Tuning a nanobody against a ribonuclease P protein

The target is the ribonuclease P protein component of Listeria monocytogenes serovar 1/2a.

Target sequence: MKKKYRIKKNDDFQKVFRRGKSFANRQFVVYTLKQEGSNHFRIGLSVSKKIGNAVCRNRIKRYIRQSFHELESQINPENEYIIIARKPAANMDFHEVKKSLIHVLKVGRVLKQKPNNSK

Starting nanobody, numbered sequentially along its chain: QVQLVETGGGLVQPGGSLRLSCTASGFDFDDSEMNWVRQAPGKGLEWLSLINDDGSITSYADSVKGRFTISRDNAKNTLYLQMNSLQPDDTAVYFCARRDYRLPGYPLEALAHWGQGTQVTVSS

The predicted pose of the binder on its target:
């Protein structure tokens, strides 16, 4: 995932927590804040030490980043996101992580409608 | 039953400090995001701060950032708010509240299970 898709500044993290809305499922909590005029979303990740050791935490982070990469065309580009992994995410594989992220992003109504064409 | 009990309020002079405590029971405290909220006399609720389950994430409202510090001790099932540089405008009833993960929305909309509150009065 390119660095332009990452929240880098602490002030930007704090703005999302302070001004944004949040939503959740069993595996993830998501905070989101609309950034008017942005051409691409950004994400920040938090995976608690309760989830597991460094190998486990880095694996979950990779799965979240890859999931957002694969969902890019459906993700509102004006939004910033903070994704917090909860304990039930600890043993999930990539496909389970992606499925759960799609679900929680739909709960928050932050996925775009699919283009209107027949499939 | 879920129970949250705030203590540590009182009367303090401007510029003073207080530490509030919130003791939790009846739920998995170390798996919950916790929050502080206040209500000044005649005013609505003002969200102040959150802390996630292990304390690695904290956030603050602009009105208290730099003066208030949220913390938790999961071994004691206790949430804290250290309040420094208190001013008369900080006079309020202070509540702790647990995040309900079934409730999406802005900070105040997502909180369930509130304590009864503790009064903080800042006056000369």
């Amino acid at each position: 995932m390119k660095k332009k898709y990452r929240i880098k500044k602490n002030d930007d993290f704090q703005k999302v927590f302070r001004r944004g809305k949040s939503f959740a499922n069993r595996q993830f909590v998501v905070y989101t804040l609309k950034q008017e005029g942005s051409n691409h979303f950004r994400i920040g990740l938090s995976v608690s030490k309760k989830i597991g050791n460094a190998v486990c935490r880095n694996r979950i982070k990779r799965y979240i980043r890859q999931s957002f990469h694969e969902l890019e065309s459906q993700i509102n580009p004006e939004n910033e996101y903070i994704i917090i992994a909860r304990k039930p995410a600890a043993n999930m594989d990539f496909h389970e992580v992606k499925k759960s992220l799609i679900h929680v992003l739909k709960v928050g109504r932050v996925l775009k409608q699919k283009p209107n064409n027949s499939k | 039953q879920v129970q949250l009990v705030e203590t540590g309020g009182g009367l303090v002079q401007p510029g003073g400090s207080l530490r509030l405590s919130c003791t939790a029971s009846g739920f998995d405290f170390d798996d919950s995001e916790m929050n502080w909220v206040r209500q000044a006399p005649g005013k609505g609720l003002e969200w102040l701060s959150l802390i996630n389950d292990d304390g690695s994430i904290t956030s603050y409202a602009d009105s208290v950032k730099g003066r208030f510090t949220i913390s938790r001790d999961n071994a004691k099932n206790t949430l804290y708010l250290q309040m420094n540089s208190l001013q008369p405008d900080d006079t309020a009833v202070y509540f702790c509240a647990r995040r309900d993960y079934r409730l999406p929305g802005y900070p105040l909309e997502a909180l369930a299970h509130w304590g009864q509150g503790t009064q903080v009065t800042v006056s000369s």

All structures here are computer models, and every effect on binding is predicted from them rather than measured.

The binder's S59 hydrogen-bonds to target Q14 and rests on target F17, while its Y101 lies against target A24, V29 and R86. How do S59T and Y101F affect the predicted thermodynamic favourability of binding? It goes down, so the starting design remains the running best. F101 keeps the same neighbours, but T59 trades the hydrogen bond for contact with target R18, which may be the cost.

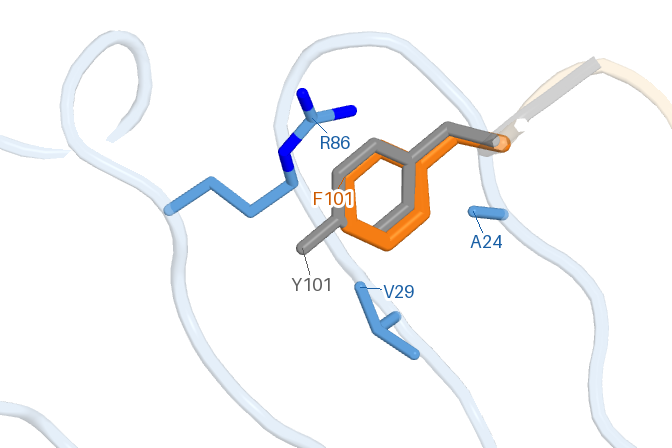
Y101F beside target A24, V29 and R86, with the old side chain gray, the new one orange and target residues blue. Only one of the repeated predictions is pictured each time, with dashes for its possible hydrogen bonds; some don't hold up in repeat predictions, and the text doesn't count them.

In the binder's CDR3 loop, P104 touches target F23, and Y106 covers target G20 and K21. Are P104I and Y106G, together with Y101F, expected to enhance or reduce affinity? Neither, and the running best stands. Isoleucine reaches target V107 as well as F23, but glycine gives up most of the tyrosine's contact, and binder D62 loses its salt bridge to target R18. Gains and losses may cancel.

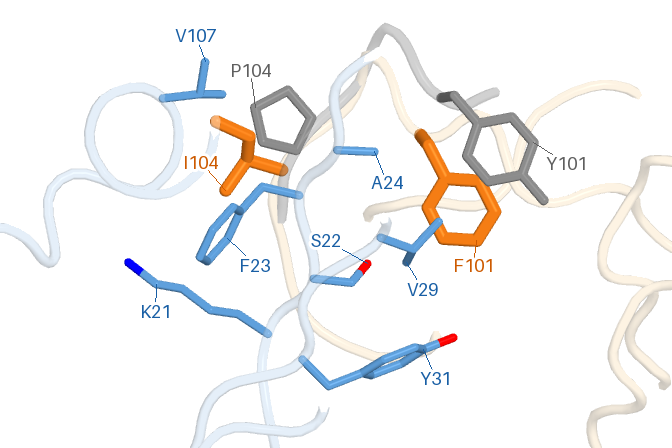
Y101F and P104I among target F23, A24, V29 and V107.

Is predicted binding lost with just Y101F and P104I, leaving binder Y106 against target G20 and K21? No, it is preserved, though the variant is not adopted. I104 again spans target F23 and V107, while F101 loses target R86, perhaps offsetting the added hydrophobic contact.

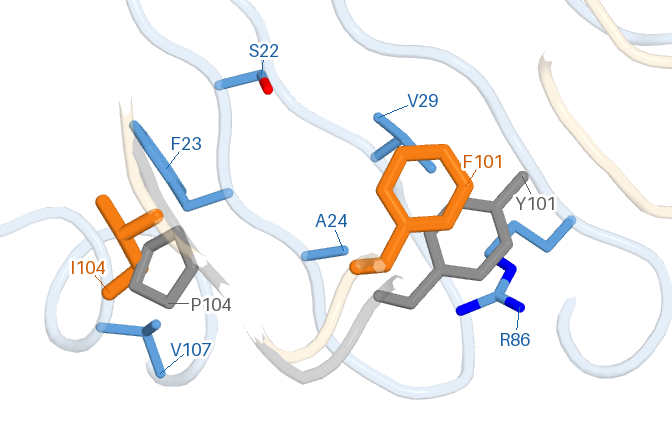
Y101F and P104I near target F23, A24, R86 and V107.

The binder's D28, in CDR1, has no lasting contact with the target. Does a variant with D28T, Y101F and P104I bind less well than the running best? No, it is predicted to bind just as well, and nothing is carried forward. T28 also finds no partner, which probably explains why adding this mutation matters little.

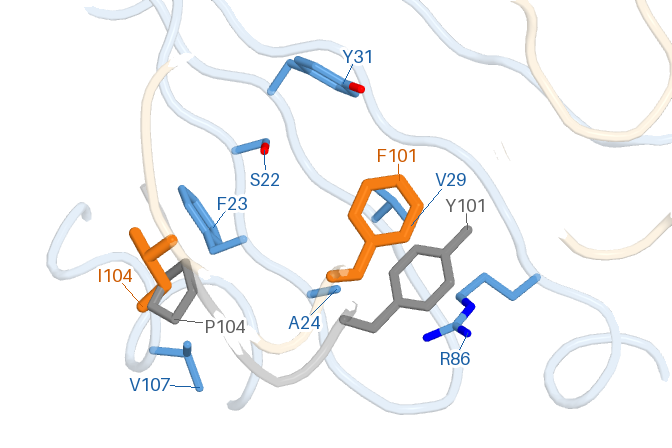
Y101F and P104I with target F23, A24, V29 and Y31.

The binder's D30 hydrogen-bonds through its backbone to target K50. How does D30S, joined by P104I and Y106G, affect the computed favourability of binding? It goes up, and this variant becomes the running best. S30 keeps the backbone bond, I104 lies against target K21, F23 and V107, and G106 only grazes target G20. A more flexible loop may let isoleucine settle onto this largely hydrophobic patch, but no single mutation can take the credit.

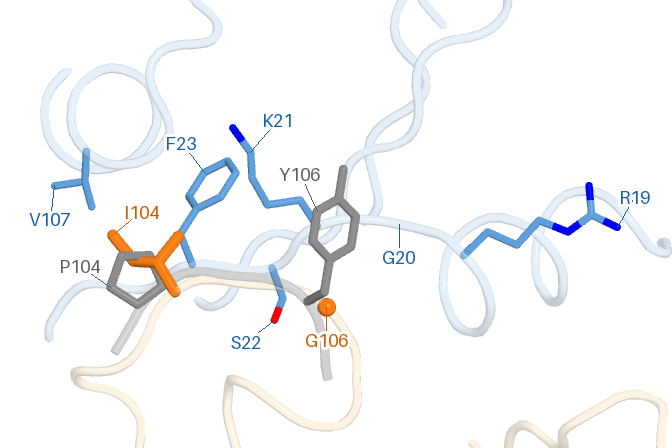
P104I and Y106G beside target G20, K21, F23 and V107.

The binder's L103 brushes target S22 and F23, and its G105 forms a backbone-to-backbone hydrogen bond with that serine. Are L103H and G105D expected to enhance or reduce affinity? They are expected to reduce it greatly, and the model cannot place the binder reliably. Paired backbones leave little room, so a side chain at 105 may force them apart.

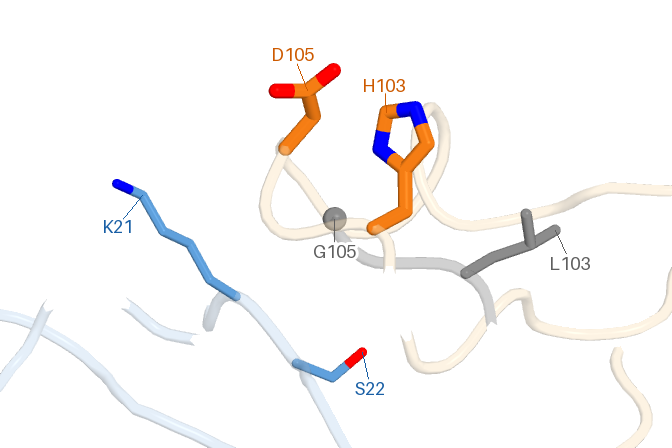
G105D and L103H near target K21 and S22.

In CDR2, binder D54 hydrogen-bonds to target S48 and the backbone of target K49. Is binding lost with D54W, Y101W and G105S? Yes, predicted binding declines steeply, leaving no dependable arrangement to inspect. Even serine may be too large at 105, although either bulky tryptophan could also be responsible.

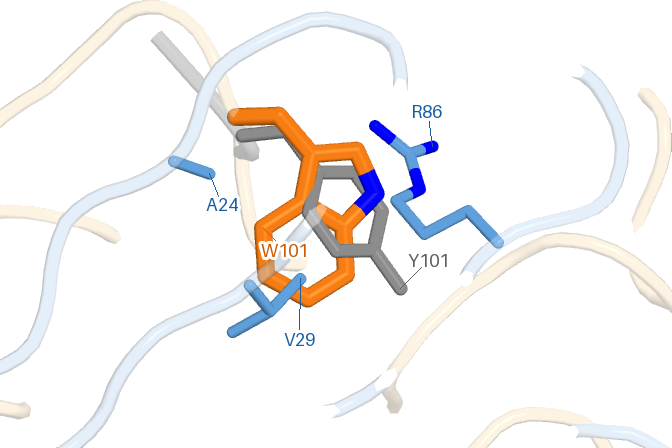
Y101W with target A24, V29 and R86.

The binder's R99 hydrogen-bonds to target S22 and Y31. Does a variant with D54Q, R99S and Y101F bind less well than the running best? Yes, far less well in the prediction, and its position on the target is uncertain. Serine is probably too short to replace arginine's bonds, and glutamine removes a negative charge beside target K49 and K50.

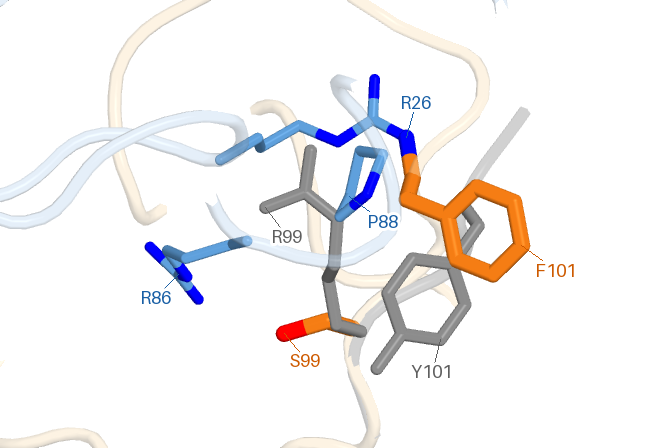
Y101F and R99S near target R26, R86 and P88, with the old binder laid onto the new pose.

The binder's L50 sits against target Y31, and its D54 still holds target S48 and K49. How do L50M and D54E affect the modelled favourability of binding? It goes up, and both enter the running best. M50 now meets target F17, while E54 keeps the charge and both hydrogen bonds. Flexible methionine often suits an aromatic ring, but the two contributions cannot be separated.

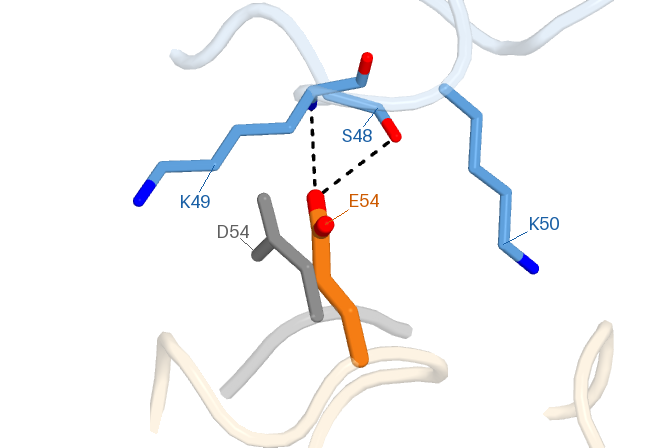
D54E beside target S48, K49 and K50.

With binder M50 resting on target F17, is the reversal M50L, combined with D28T and Y101F, expected to enhance or reduce affinity? It is expected to reduce it sharply. All three positions keep their previous contacts, or lack of them, so these do not explain the drop. The cause may be indirect, since binder E54 lets go of target S48 and binder I104 of target K21.

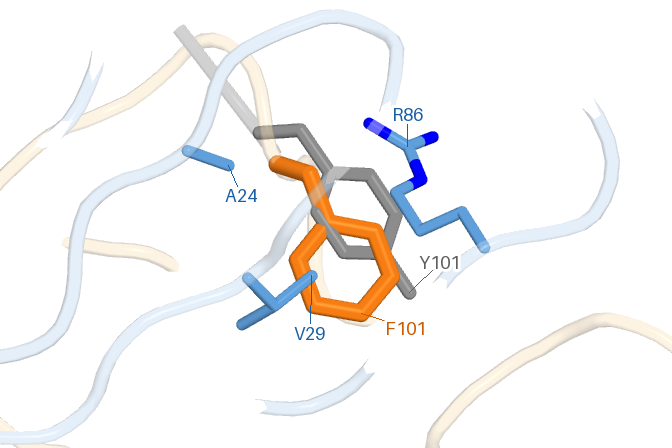
Y101F against target A24, V29 and R86.

The binder's D53 forms a salt bridge with target K50, next to the bonds made by its E54. Is binding lost with D53Y, E54S and G105D? Yes, it is predicted to fall a long way, and no convincing complex emerges. Removing two acids beside the target's lysines could do this, as could crowding the backbone bond to target S22.

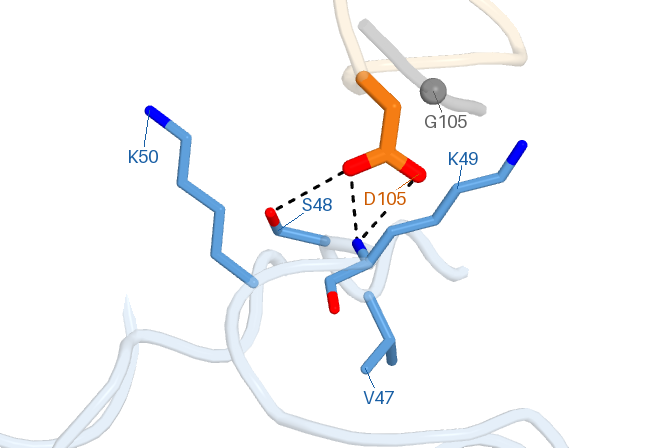
G105D near target V47, S48, K49 and K50, with the old binder laid onto the new pose.

The binder's A110 only skims target S22. Does a variant with D28T, Y101F and A110G bind less well than the running best? No, about as well by prediction, and it is set aside. G110 makes no steady contact, and F101 leaves target R86 to touch target S22 and Y31. Binder K65 gains a salt bridge to target D11, possibly balancing the bonds that binder S30 and D31 lose to target K50.

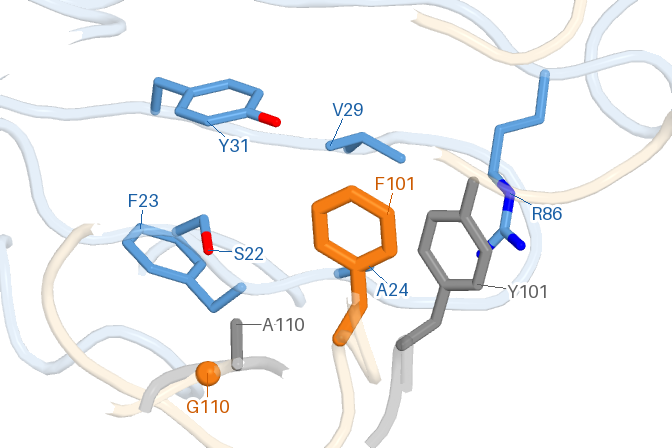
Y101F and A110G among target S22, A24, V29 and Y31.

The backbone of binder T58 bonds to target Q14, and binder P107 lightly touches target F17, R18 and G20. How do T58S and P107T affect the predicted favourability of binding? It goes down. Both new residues keep those contacts, so the reason is unclear. Losing proline's rigidity may loosen CDR3, where binder I104 slips off target K21.

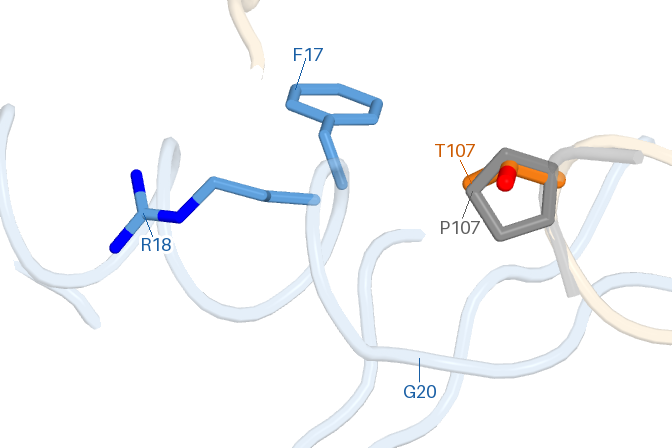
P107T beside target F17, R18 and G20.

The binder's E54 bonds to target S48 and K49. Is E54D, together with Y101F and A110G, expected to enhance or reduce affinity? It is expected to enhance it, and all three join the running best. D54 keeps the bond to target S48 and leans on target K50, F101 nestles among target S22, F23, A24 and V29, and binder K65 pairs with target D11, although binder M50 leaves target F17. The ring shifts toward target S22 in both variants carrying G110, so glycine may give it room. The earlier one, with T28 and E54, was neutral, suggesting that the combination matters.

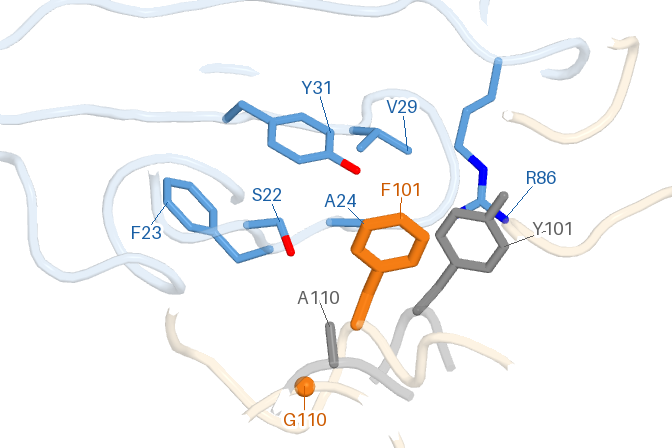
Y101F and A110G with target S22, F23, A24 and V29.

The binder's D53 pairs with target K50, its S56 grazes target S48, and its G106 hardly meets target G20 and K21. Is binding lost with D53E, S56T and G106Y? Yes, computed binding declines severely. Tyrosine covers target R19, G20 and K21, but E53 loses the salt bridge, T56 has no steady partner, and binder F101 withdraws from target S22 and F23. Keeping a charge may not be enough when its reach changes.

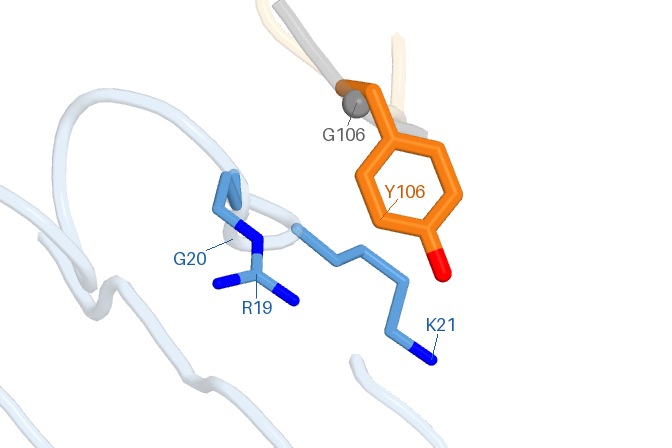
G106Y beside target R19, G20 and K21.

The binder's I57 lies against target F17 and I84, its S59 bonds to target Q14, and its P107 rests on target R19. Does a variant with I57M, S59W and P107R bind less well than the running best? Yes, it is predicted to bind much less well, with no trustworthy placement. Tryptophan may overfill a small site, and arginine brings positive charge toward target R18 and R19.

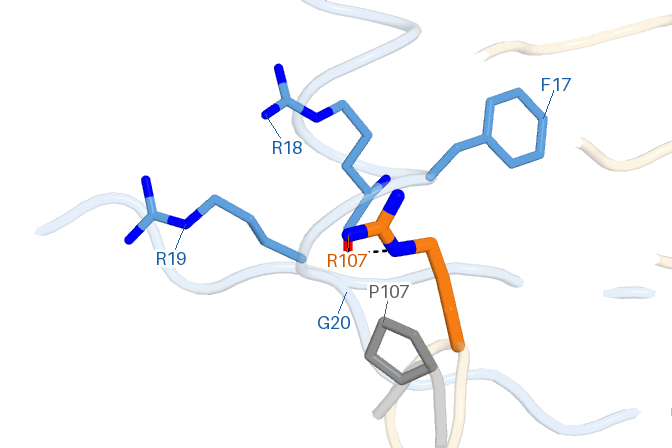
P107R near target F17, R18, R19 and G20.

Two binder isoleucines cover hydrophobic patches, I57 on target F17 and I84, and I104 on target F23 and V107. How do I57G, I104P and G106Y affect the predicted favourability of binding? It drops steeply, and the model settles on no clear complex. The starting design accommodates P104 and Y106, so suspicion falls mainly on stripping the side chain from 57.

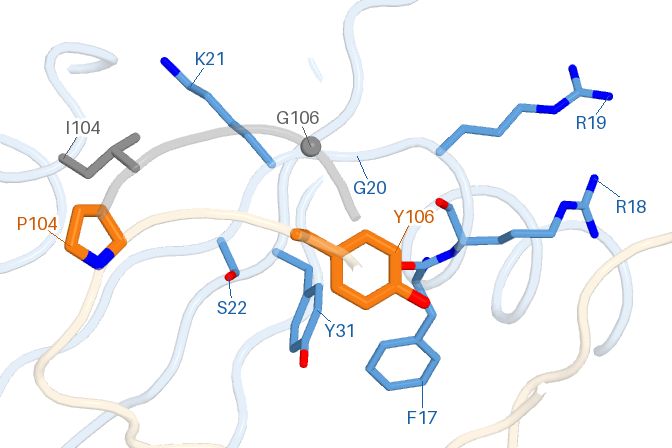
G106Y and I104P with target F17 through S22 and Y31.

The binder's E33 hydrogen-bonds to target Y31. Is E33I, along with I57E and P107L, expected to enhance or reduce affinity? It is expected to reduce it heavily, again without a reliable structure. Isoleucine cannot make that bond, and glutamate at 57 would put a charge on hydrophobic target F17 and I84. Losing the proline may add to the damage.

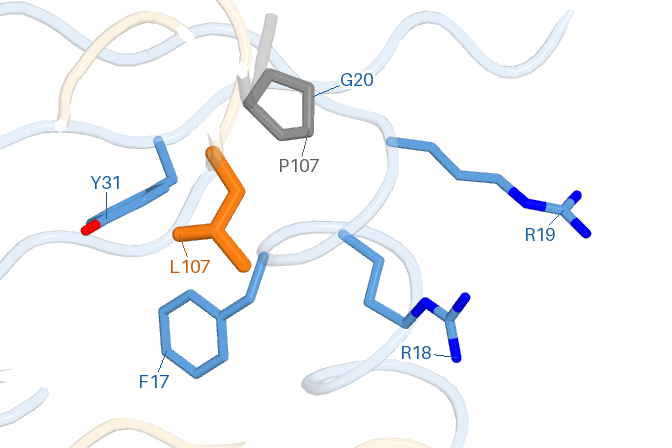
P107L near target F17, R18, R19 and Y31.

The best design overall carries D30S, L50M, Y101F, P104I, Y106G and A110G. It is predicted to bind far better than the start, with moderate confidence in its modelled interface.

Final sequence: QVQLVETGGGLVQPGGSLRLSCTASGFDFSDSEMNWVRQAPGKGLEWLSMINDDGSITSYADSVKGRFTISRDNAKNTLYLQMNSLQPDDTAVYFCARRDFRLIGGPLEGLAHWGQGTQVTVSS

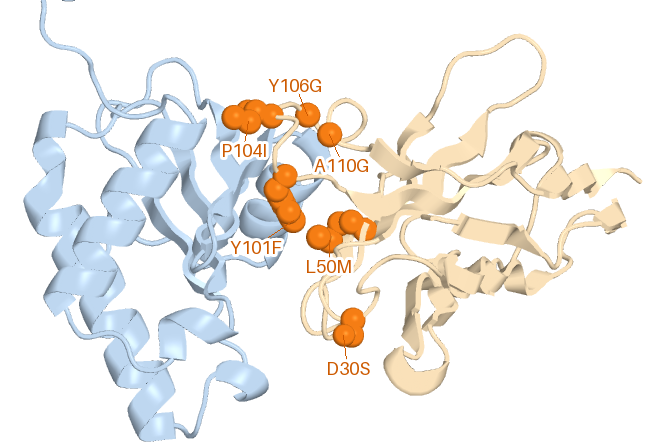
The whole final complex, with the target pale blue, the binder pale orange and side chains that differ from the start as orange spheres.

The predictions favour a binder with three hydrophobic anchors: I57 on target F17 and I84, F101 on target F23, A24 and V29, and I104 on target F23 and V107. The last two mutations help only in combinations, which include glycine at 110 and 106 respectively. Between the anchors, the models prefer binder G105 for backbone pairing with target S22, P107 against target R19, and a small S59 bonding to target Q14.

Around these, the predictions favour acids on the binder: D53 and an aspartate or glutamate at 54 beside target S48 and K50, E33 for target Y31, D31 for target R86 and D62 for target R18. They argue against removing the CDR2 acids or binder R99, adding a side chain at 105, enlarging 59, or replacing I57 or P107. Each warning comes from mutations made in groups, so the blame on any one position remains an inference.